# Editing a minibinder against the RNA polymerase sigma factor for the flagellar operon

The target was the bacterial RNA polymerase sigma factor for the flagellar operon.

Target sequence: MNSLYTAEGVMDKHSLWQRYVPLVRHEALRLQVRLPASVELDDLLQAGGIGLLNAVERYDALQGTAFTTYAVQRIRGAMLDELRSRDWGAAQRATQRA

Starting binder sequence: SIPISLEDIVTTWQIQVGLSMPKGERKEVRRKAKEIARLVAEGKIEEAFQKLFAAMEEYRDKVSPELVEAAKELYEEYRQ

Backbone model:
Amino acid sequence: MNSLYTAEGVMDKHSLWQRYVPLVRHEALRLQVRLPASVELDDLLQAGGIGLLNAVERYDALQGTAFTTYAVQRIRGAMLDELRSRDWGAAQRATQRA
Amino acid sequence: SIPISLEDIVTTWQIQVGLSMPKGERKEVRRKAKEIARLVAEGKIEEAFQKLFAAMEEYRDKVSPELVEAAKELYEEYRQ
Repeated sequence: MNSLYTAEGVMDKHSLWQRYVPLVRHEALRLQVRLPASVELDDLLQAGGIGLLNAVERYDALQGTAFTTYAVQRIRGAMLDELRSRDWGAAQRATQRA
Repeated sequence: SIPISLEDIVTTWQIQVGLSMPKGERKEVRRKAKEIARLVAEGKIEEAFQKLFAAMEEYRDKVSPELVEAAKELYEEYRQ
């Protein structure tokens, strides 16, 4: 199993990227269901991809949160921020809690 | 090795390539990704791989070598 860190203790950002990009698609599809058809999946994927990159760069295991939990929060936040920058109504519908 | 599906590789490819280009230029990448995903959904796995490899070659300056190797490994597993 690939770890988040190399044997030297350096974070292996490449393994994180490949392992967790499918999570971006999953989250984008989940959000898209609740959005107008005019919201393109590609916009969500790219916003979420930036969120994942930021998560990889900023993750701190010493805070006790699992990377997957942290990354989901960053990915979702990035997609919601993109929607807010374009249309308040769409962002409001996407942020409604289950 | 990292357990990853063909659909996962296609999504990763779409994001890697899309992040390296302006938003207005992403339509063709999106179209290619959707076509490959349809082939996977239809069970046309060999065709899906061949279109993926062609797409990776077309955008090779924008695709990480590690993603290409993951696709090749998955293809070898598929062919067994």

All structures and binding outcomes here were computed predictions, and none was measured experimentally.

## The binder's first helix and its flanks

Round 1 applied D8G/I15L/K23R/L67R to the starting binder, and predicted affinity decreased. Binder I15, in helix 1, had rested against target W17, V24 and L45, while the binder's loop residue K23 had formed a salt bridge with target D43. The variant could not be placed reliably. Leucine and arginine preserved the original chemistry, so altered shape, or a helix loosened by glycine, may have mattered.

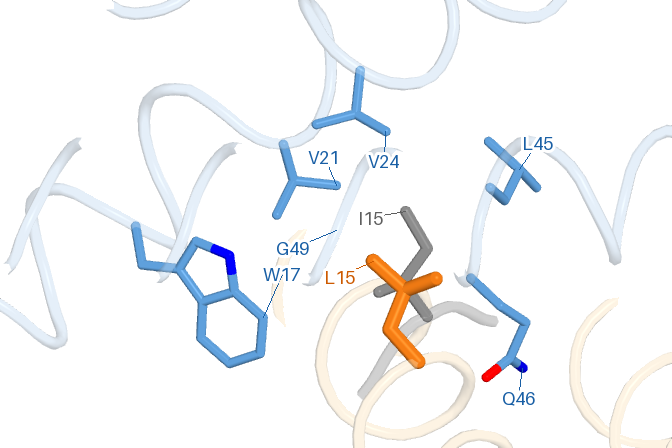
Binder edit I15L near target W17, V24 and L45, with the old side chain in gray, the new one in orange and target residues in blue. These views use one predicted model apiece and draw its polar contacts as dashes; some don't hold up in repeat predictions, and the text doesn't count them.

In round 2, I2V/D8Y/R30H/E66K was predicted to be harmful, leaving the start as the running best. Binder R30, in helix 2, had paired with target E40 and lain against D42, while binder D8 had met target P22. No dependable pose emerged, but a mostly neutral histidine would be a poor substitute for arginine beside acidic residues.

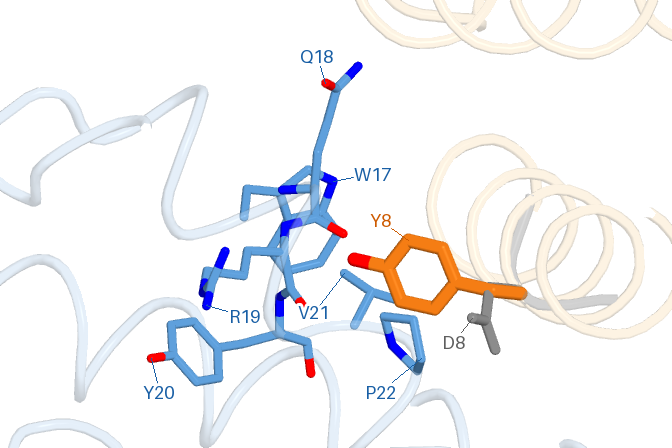
Binder edit D8Y, laid onto the earlier pose, near target Q18, V21 and P22.

The edits of round 3, I4V/L19Y/R26N/L67N, weakened the modelled interaction. Binder L19 had sat among target W17, Q46 and I50, with a backbone hydrogen bond to Q46, which binder R26 also touched. The new contacts were uncertain; tyrosine may have been too bulky for this site, or asparagine too short to replace arginine.

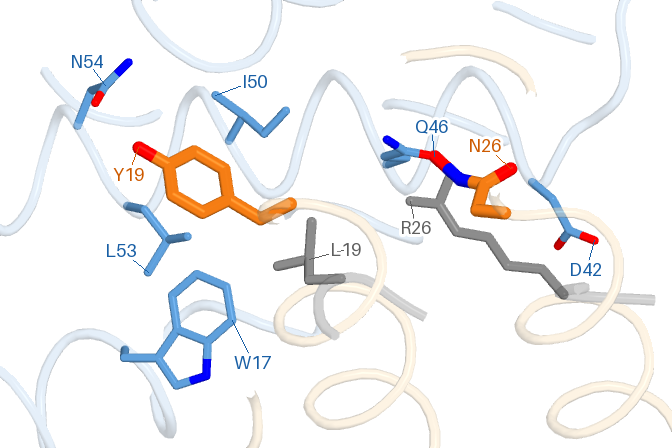
Binder edits L19Y/R26N with target W17, D42, Q46 and I50.

Round 4 introduced S5K/G18L/L19P/R30Q and made the design less likely to bind, by the model, which settled on no pose. Proline lacks an amide hydrogen and could have distorted helix 1 where binder L19 had met target Q46. Glutamine at binder position 30 also removed the charge that had paired with target E40.

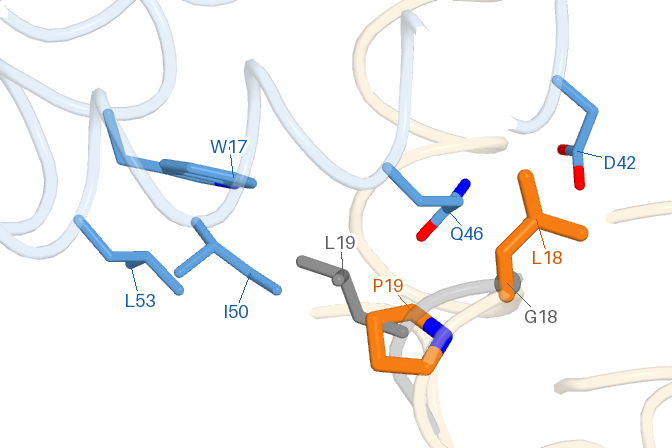
Binder edits G18L/L19P, superimposed on the earlier pose, beside target W17, Q46 and I50.

With Q14F/I15V/R26Y/L67M in round 5, predicted affinity fell. Binder Q14 had only grazed target D42, L45 and Q46, a largely polar setting for phenylalanine. Valine at binder position 15 offered less hydrophobic surface to target W17, V24 and L45. Either could have contributed, although the variant's placement was too uncertain to tell.

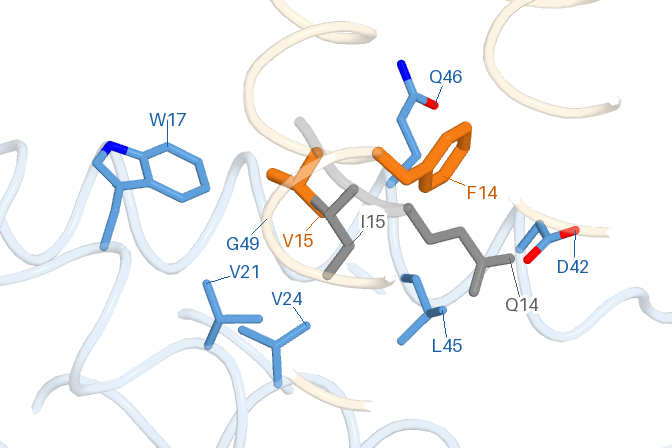
Binder edits Q14F/I15V among target W17, V24, D42 and L45.

## Around target W17 and Q18

Round 6 tested D8S/Q16H/S64T, still on the starting design, and the modelled interaction became weaker. Binder D8 and Q16 had lain against target P22 and W17, respectively, and the binder's loop residue S64 had brushed target H14 and Q18. The variant had no trustworthy pose, and the old contacts did not explain the loss.

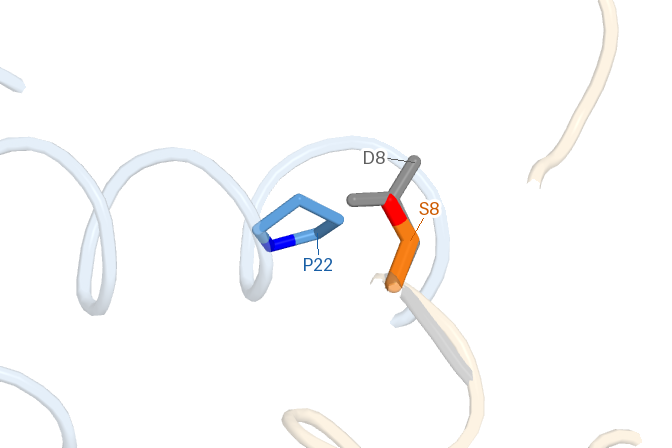
Binder edit D8S, overlaid on the earlier pose, next to target P22.

L19V/E66T/L67V, in round 7, was predicted to be harmful. Binder E66, in helix 4, had made a backbone hydrogen bond with target Q18. The new arrangement was unresolved, but valine at binder position 19 may have fallen short of target W17 and I50. All the replacements were also β-branched, a shape that helices tend to disfavor.

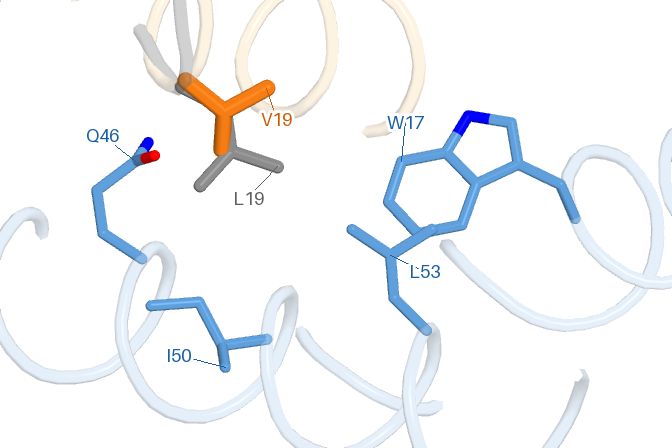
Binder edit L19V, laid onto the earlier pose, with target W17, Q46 and I50.

Round 8 brought Q16K/K23D/E66D and a decrease in predicted affinity. Binder K23 had been close to both the acidic D43 and the basic R86 of the target. Reversing its charge might have eased repulsion from R86 while creating it with D43. With no reliable pose, this trade could not be separated from the edits beside target W17 and Q18.

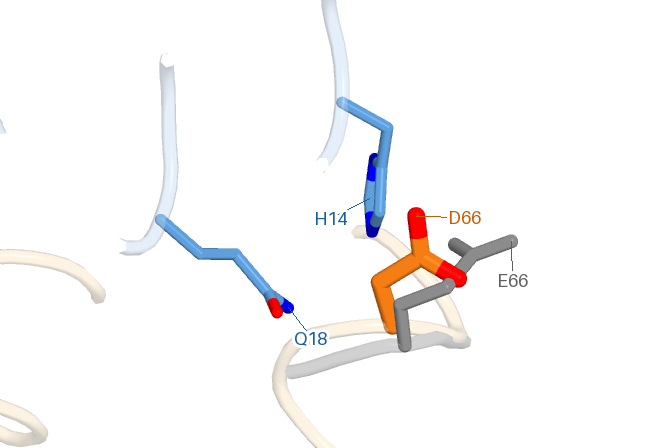
Binder edit E66D, superimposed on the earlier pose, near target H14 and Q18.

After I2E/Q14H/I15H/S64Y in round 9, the model rated binding less likely. It found no clear docking arrangement. Of the replaced binder residues, only I15 had made substantial contact, so a polar histidine facing target W17, V24 and L45 was a plausible cause.

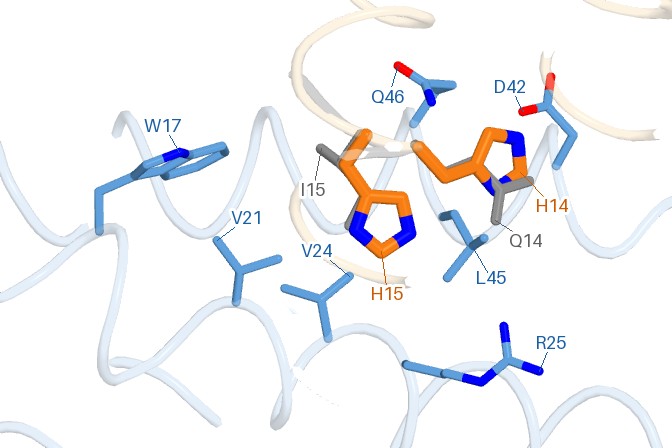
Binder edits Q14H/I15H, overlaid on the earlier pose, with target W17, V24, D42 and L45.

Round 10 combined Q16L/G18E/E66L, and the modelled interaction weakened. Binder G18 had lightly touched target Q46, and glutamate there may have added unwelcome bulk and charge near target D42. Leucine was chemically reasonable beside target W17 but less so beside target Q18, the former partner of binder E66. The pose was too doubtful to assign a cause.

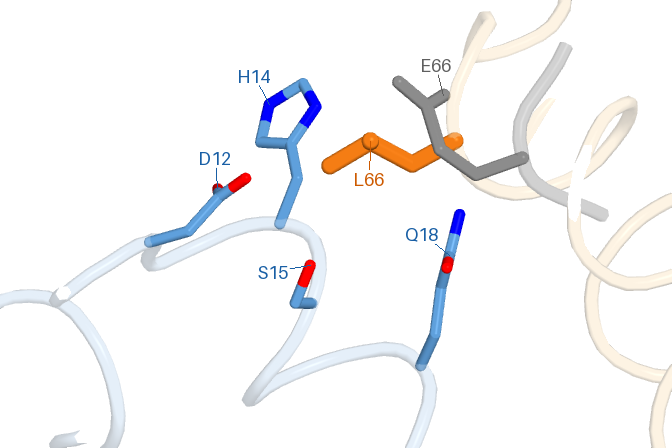
Binder edit E66L near target D12, H14, S15 and Q18.

## Target R25, the hydrophobic face and its rim

In round 11, I2V/T11K/G18S/R26L lowered predicted affinity. Binder T11 had rested against target R25, so lysine would have brought like charges together. Leucine also replaced binder R26 beside the polar target Q46. Both explanations remained inferences, since the model could not position the variant securely.

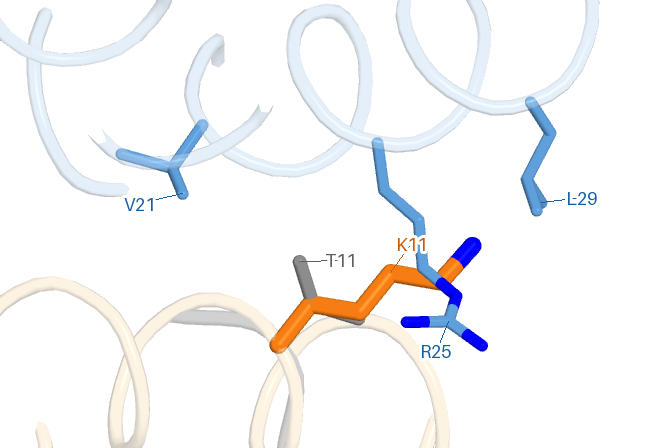
Binder edit T11K, laid onto the earlier pose, beside target V21, R25 and L29.

Round 12 applied I2L/E7N/I15F/E66K to the start and was predicted to be harmful. Asparagine removed the charge behind binder E7's salt bridge with target R25, and phenylalanine may have crowded the surface that binder I15 had covered. No firm pose was available to confirm either idea.

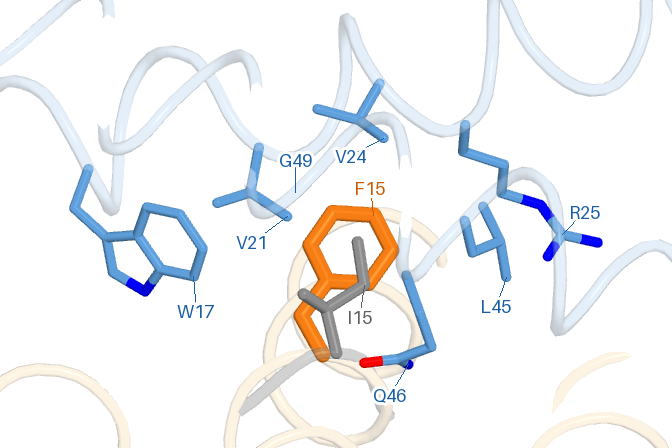
Binder edit I15F, superimposed on the earlier pose, among target W17, V24 and L45.

With D8N/T12S/L19M/A70D in round 13, predicted affinity increased greatly, and this variant became the running best. Binder S12 kept threonine's contact with target V21 and added hydrogen bonds to target W17 and Q18. Binder M19 lay against target W17, G49 and I50, retaining the backbone hydrogen bond to Q46; its flexible chain may have suited the shallow surface over glycine. In helix 4, binder D70 hydrogen-bonded to target H14, where alanine had made no lasting contact.

Binder N8 stayed against target P22. Elsewhere, binder T11 shifted from target R25 to V21, and binder R26 gained salt bridges with target D42 and D43. All four edits were carried forward, and none could be credited alone.

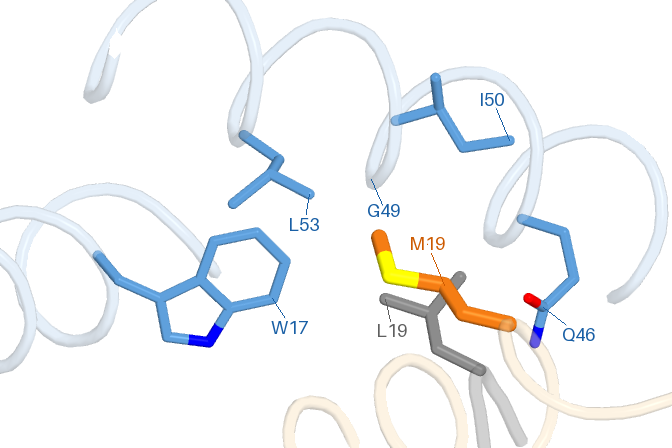
Binder edit L19M with target W17, Q46, G49 and I50.

Round 14 made M19L/K23P/L67V/D70A on the new running best, and the modelled interaction became far weaker. Binder L19 touched target I50 and L53, without methionine's contacts to W17, Q46 and G49. Binder P23 lost the salt bridge to target D43, and binder V67 and A70 both let go of target H14. Binder S12's bond to target W17 and binder R26's salt bridges also disappeared. New bridges from binder R30 and K34 to target D43 and E40 apparently did not compensate.

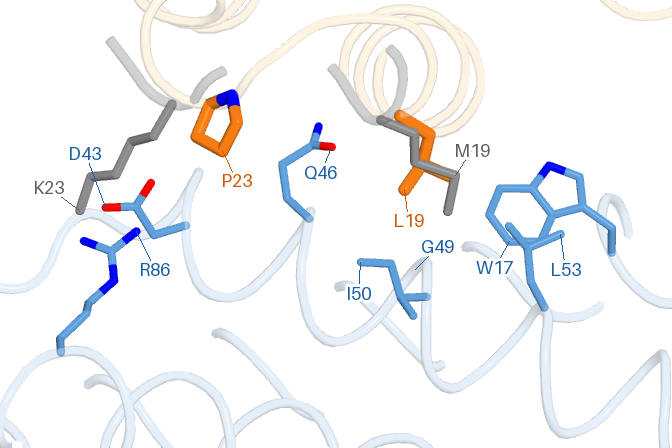
Binder edits M19L/K23P near target W17, D43, I50, L53 and R86.

I15L/M19L/E66Y/L67K, in round 15, left the design much less likely to bind, by the model. Binder I15 and M19 had together covered target W17, L45, G49 and I50, while binder E66 and L67 had both met target H14. The variant lacked a credible pose, perhaps because both patches were disturbed at once.

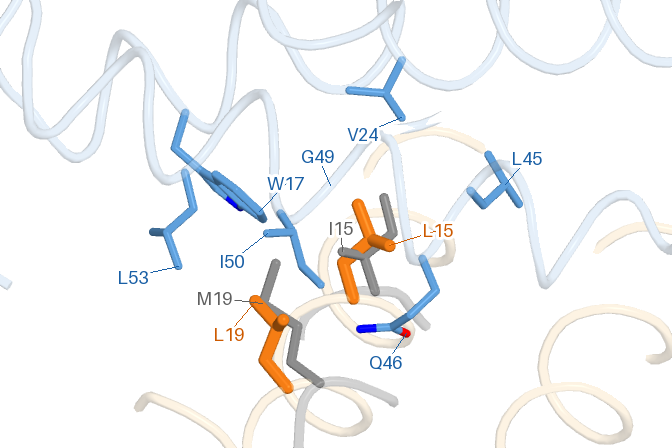
Binder edits I15L/M19L among target W17, L45, G49 and I50.

Round 16 introduced I15E/Q16R/K23I/L67F, and predicted affinity dropped sharply. Glutamate at binder position 15 would have pressed a charge onto target W17 and L45, and isoleucine could not reproduce binder K23's pairing with target D43. These were likely costs, although the new contacts could not be established.

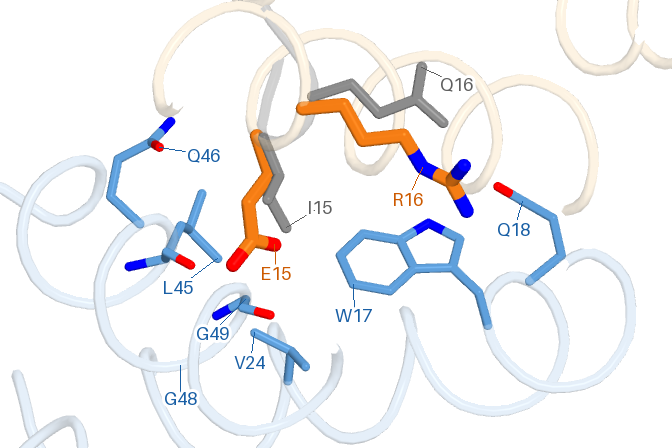
Binder edits I15E/Q16R, overlaid on the earlier pose, with target W17, Q18 and L45.

## Along helix 1, from target P22 to Q46

In round 17, Q16L/E28D/A37M was predicted to be helpful, and all three edits entered the running best. Binder Q16 had by then only skimmed target W17, whereas leucine settled against it, as suits a nonpolar chain beside an indole ring. Binder M19 gave up its own contact with that ring, and binder I15 gained a backbone hydrogen bond to target Q46. In helix 2, binder D28 had no persistent target contact and M37 scarcely reached target R25. Q16L was thus the likeliest contributor, though it was not isolated and had been part of the predicted loss in round 10.

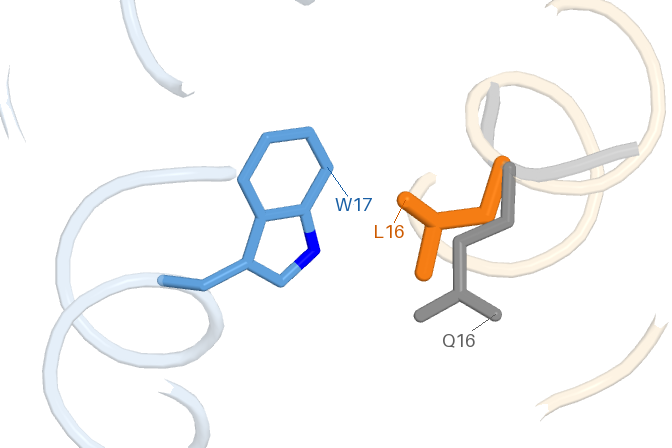
Binder edit Q16L beside target W17.

Round 18 tested N8D/T11I/S12G/L67V, and the modelled interaction weakened markedly. Binder D8 still met target P22, and binder I11 reached target R25 as well as V21. Glycine, however, lost binder S12's hydrogen bonds to target W17 and Q18, and binder V67 no longer held target H14. These losses probably outweighed the added contact.

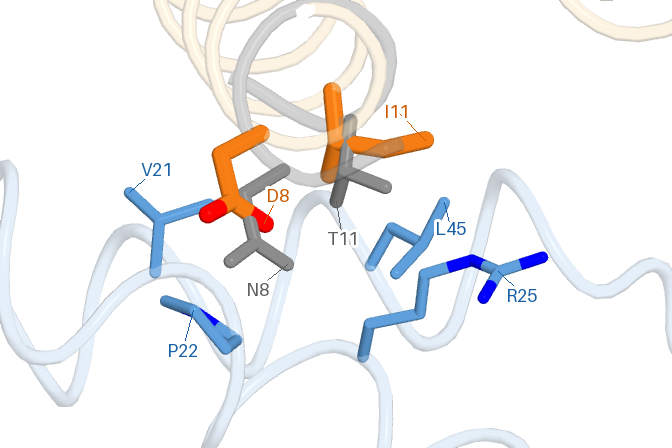
Binder edits N8D/T11I near target V21, P22 and R25.

Q14V/G18N/D70S, in round 19, was predicted to be strongly harmful. Binder Q14 had hydrogen-bonded to target D42 and made a backbone bond with Q46, whereas valine hardly reached either. Binder S70 bonded to target Q18 in place of H14, and binder S12 and I15 lost their hydrogen bonds to the target. Binder N18 now leaned on target Q46 and binder R30 paired with target D42, but these and other gains seemed unable to replace the former polar network.

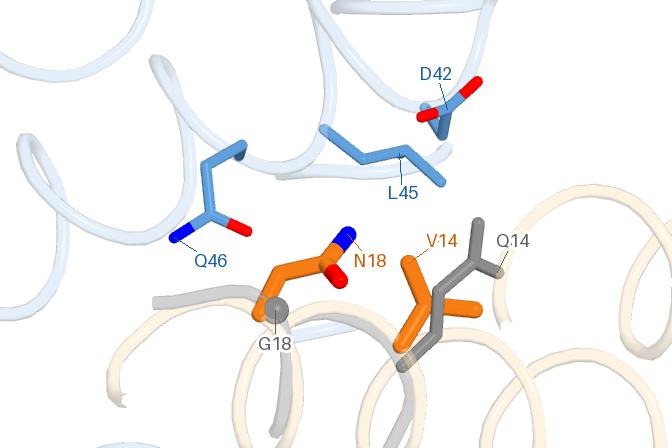
Binder edits Q14V/G18N with target D42, L45 and Q46.

## The interface as a whole

The best design overall came from round 17 and carried D8N/T12S/Q16L/L19M/E28D/A37M/A70D. Its interface was confidently modelled, and its predicted binding was far stronger than that of the start.

Final binder sequence: SIPISLENIVTSWQILVGMSMPKGERKDVRRKAKEIMRLVAEGKIEEAFQKLFAAMEEYRDKVSPELVEDAKELYEEYRQ

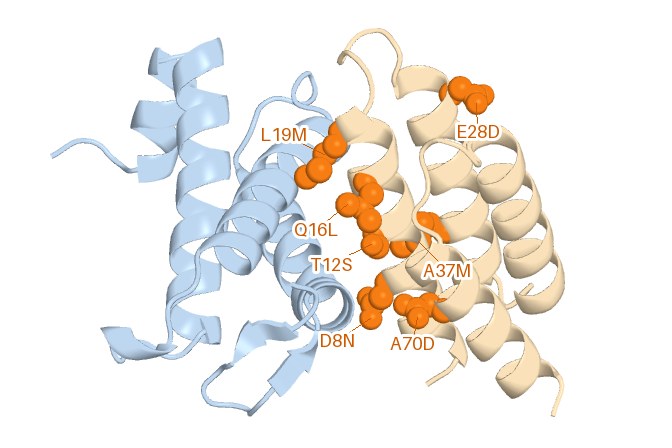
The whole final complex, with the target in pale blue, the binder in pale orange and side chains that differ from the start as orange spheres.

Because edits always came in groups, preferences at single positions remained inferences. The predictions favored a nonpolar centre on binder helix 1: isoleucine at 15 against target W17 and L45, leucine at 16 against W17, and flexible methionine at 19 over G49 and I50. Binder N8 and T11 extended this face to target P22 and V21.

Around that centre, they favored hydrogen bonding, with binder S12 serving target W17 and Q18, binder Q14 serving target D42, and binder D70 serving target H14, supported by binder E66 and L67. Basic side chains at binder positions 23, 26 and 30 appeared to suit the target's acidic and polar edge at D42, D43 and Q46.

The predictions disfavored combinations that replaced binder I15, even conservatively, put tyrosine, proline or valine at position 19, or returned M19 to leucine. They also argued against stripping positive charge from positions 23, 26 and 30, or giving up the hydrogen-bonding side chains of binder S12, Q14 and D70.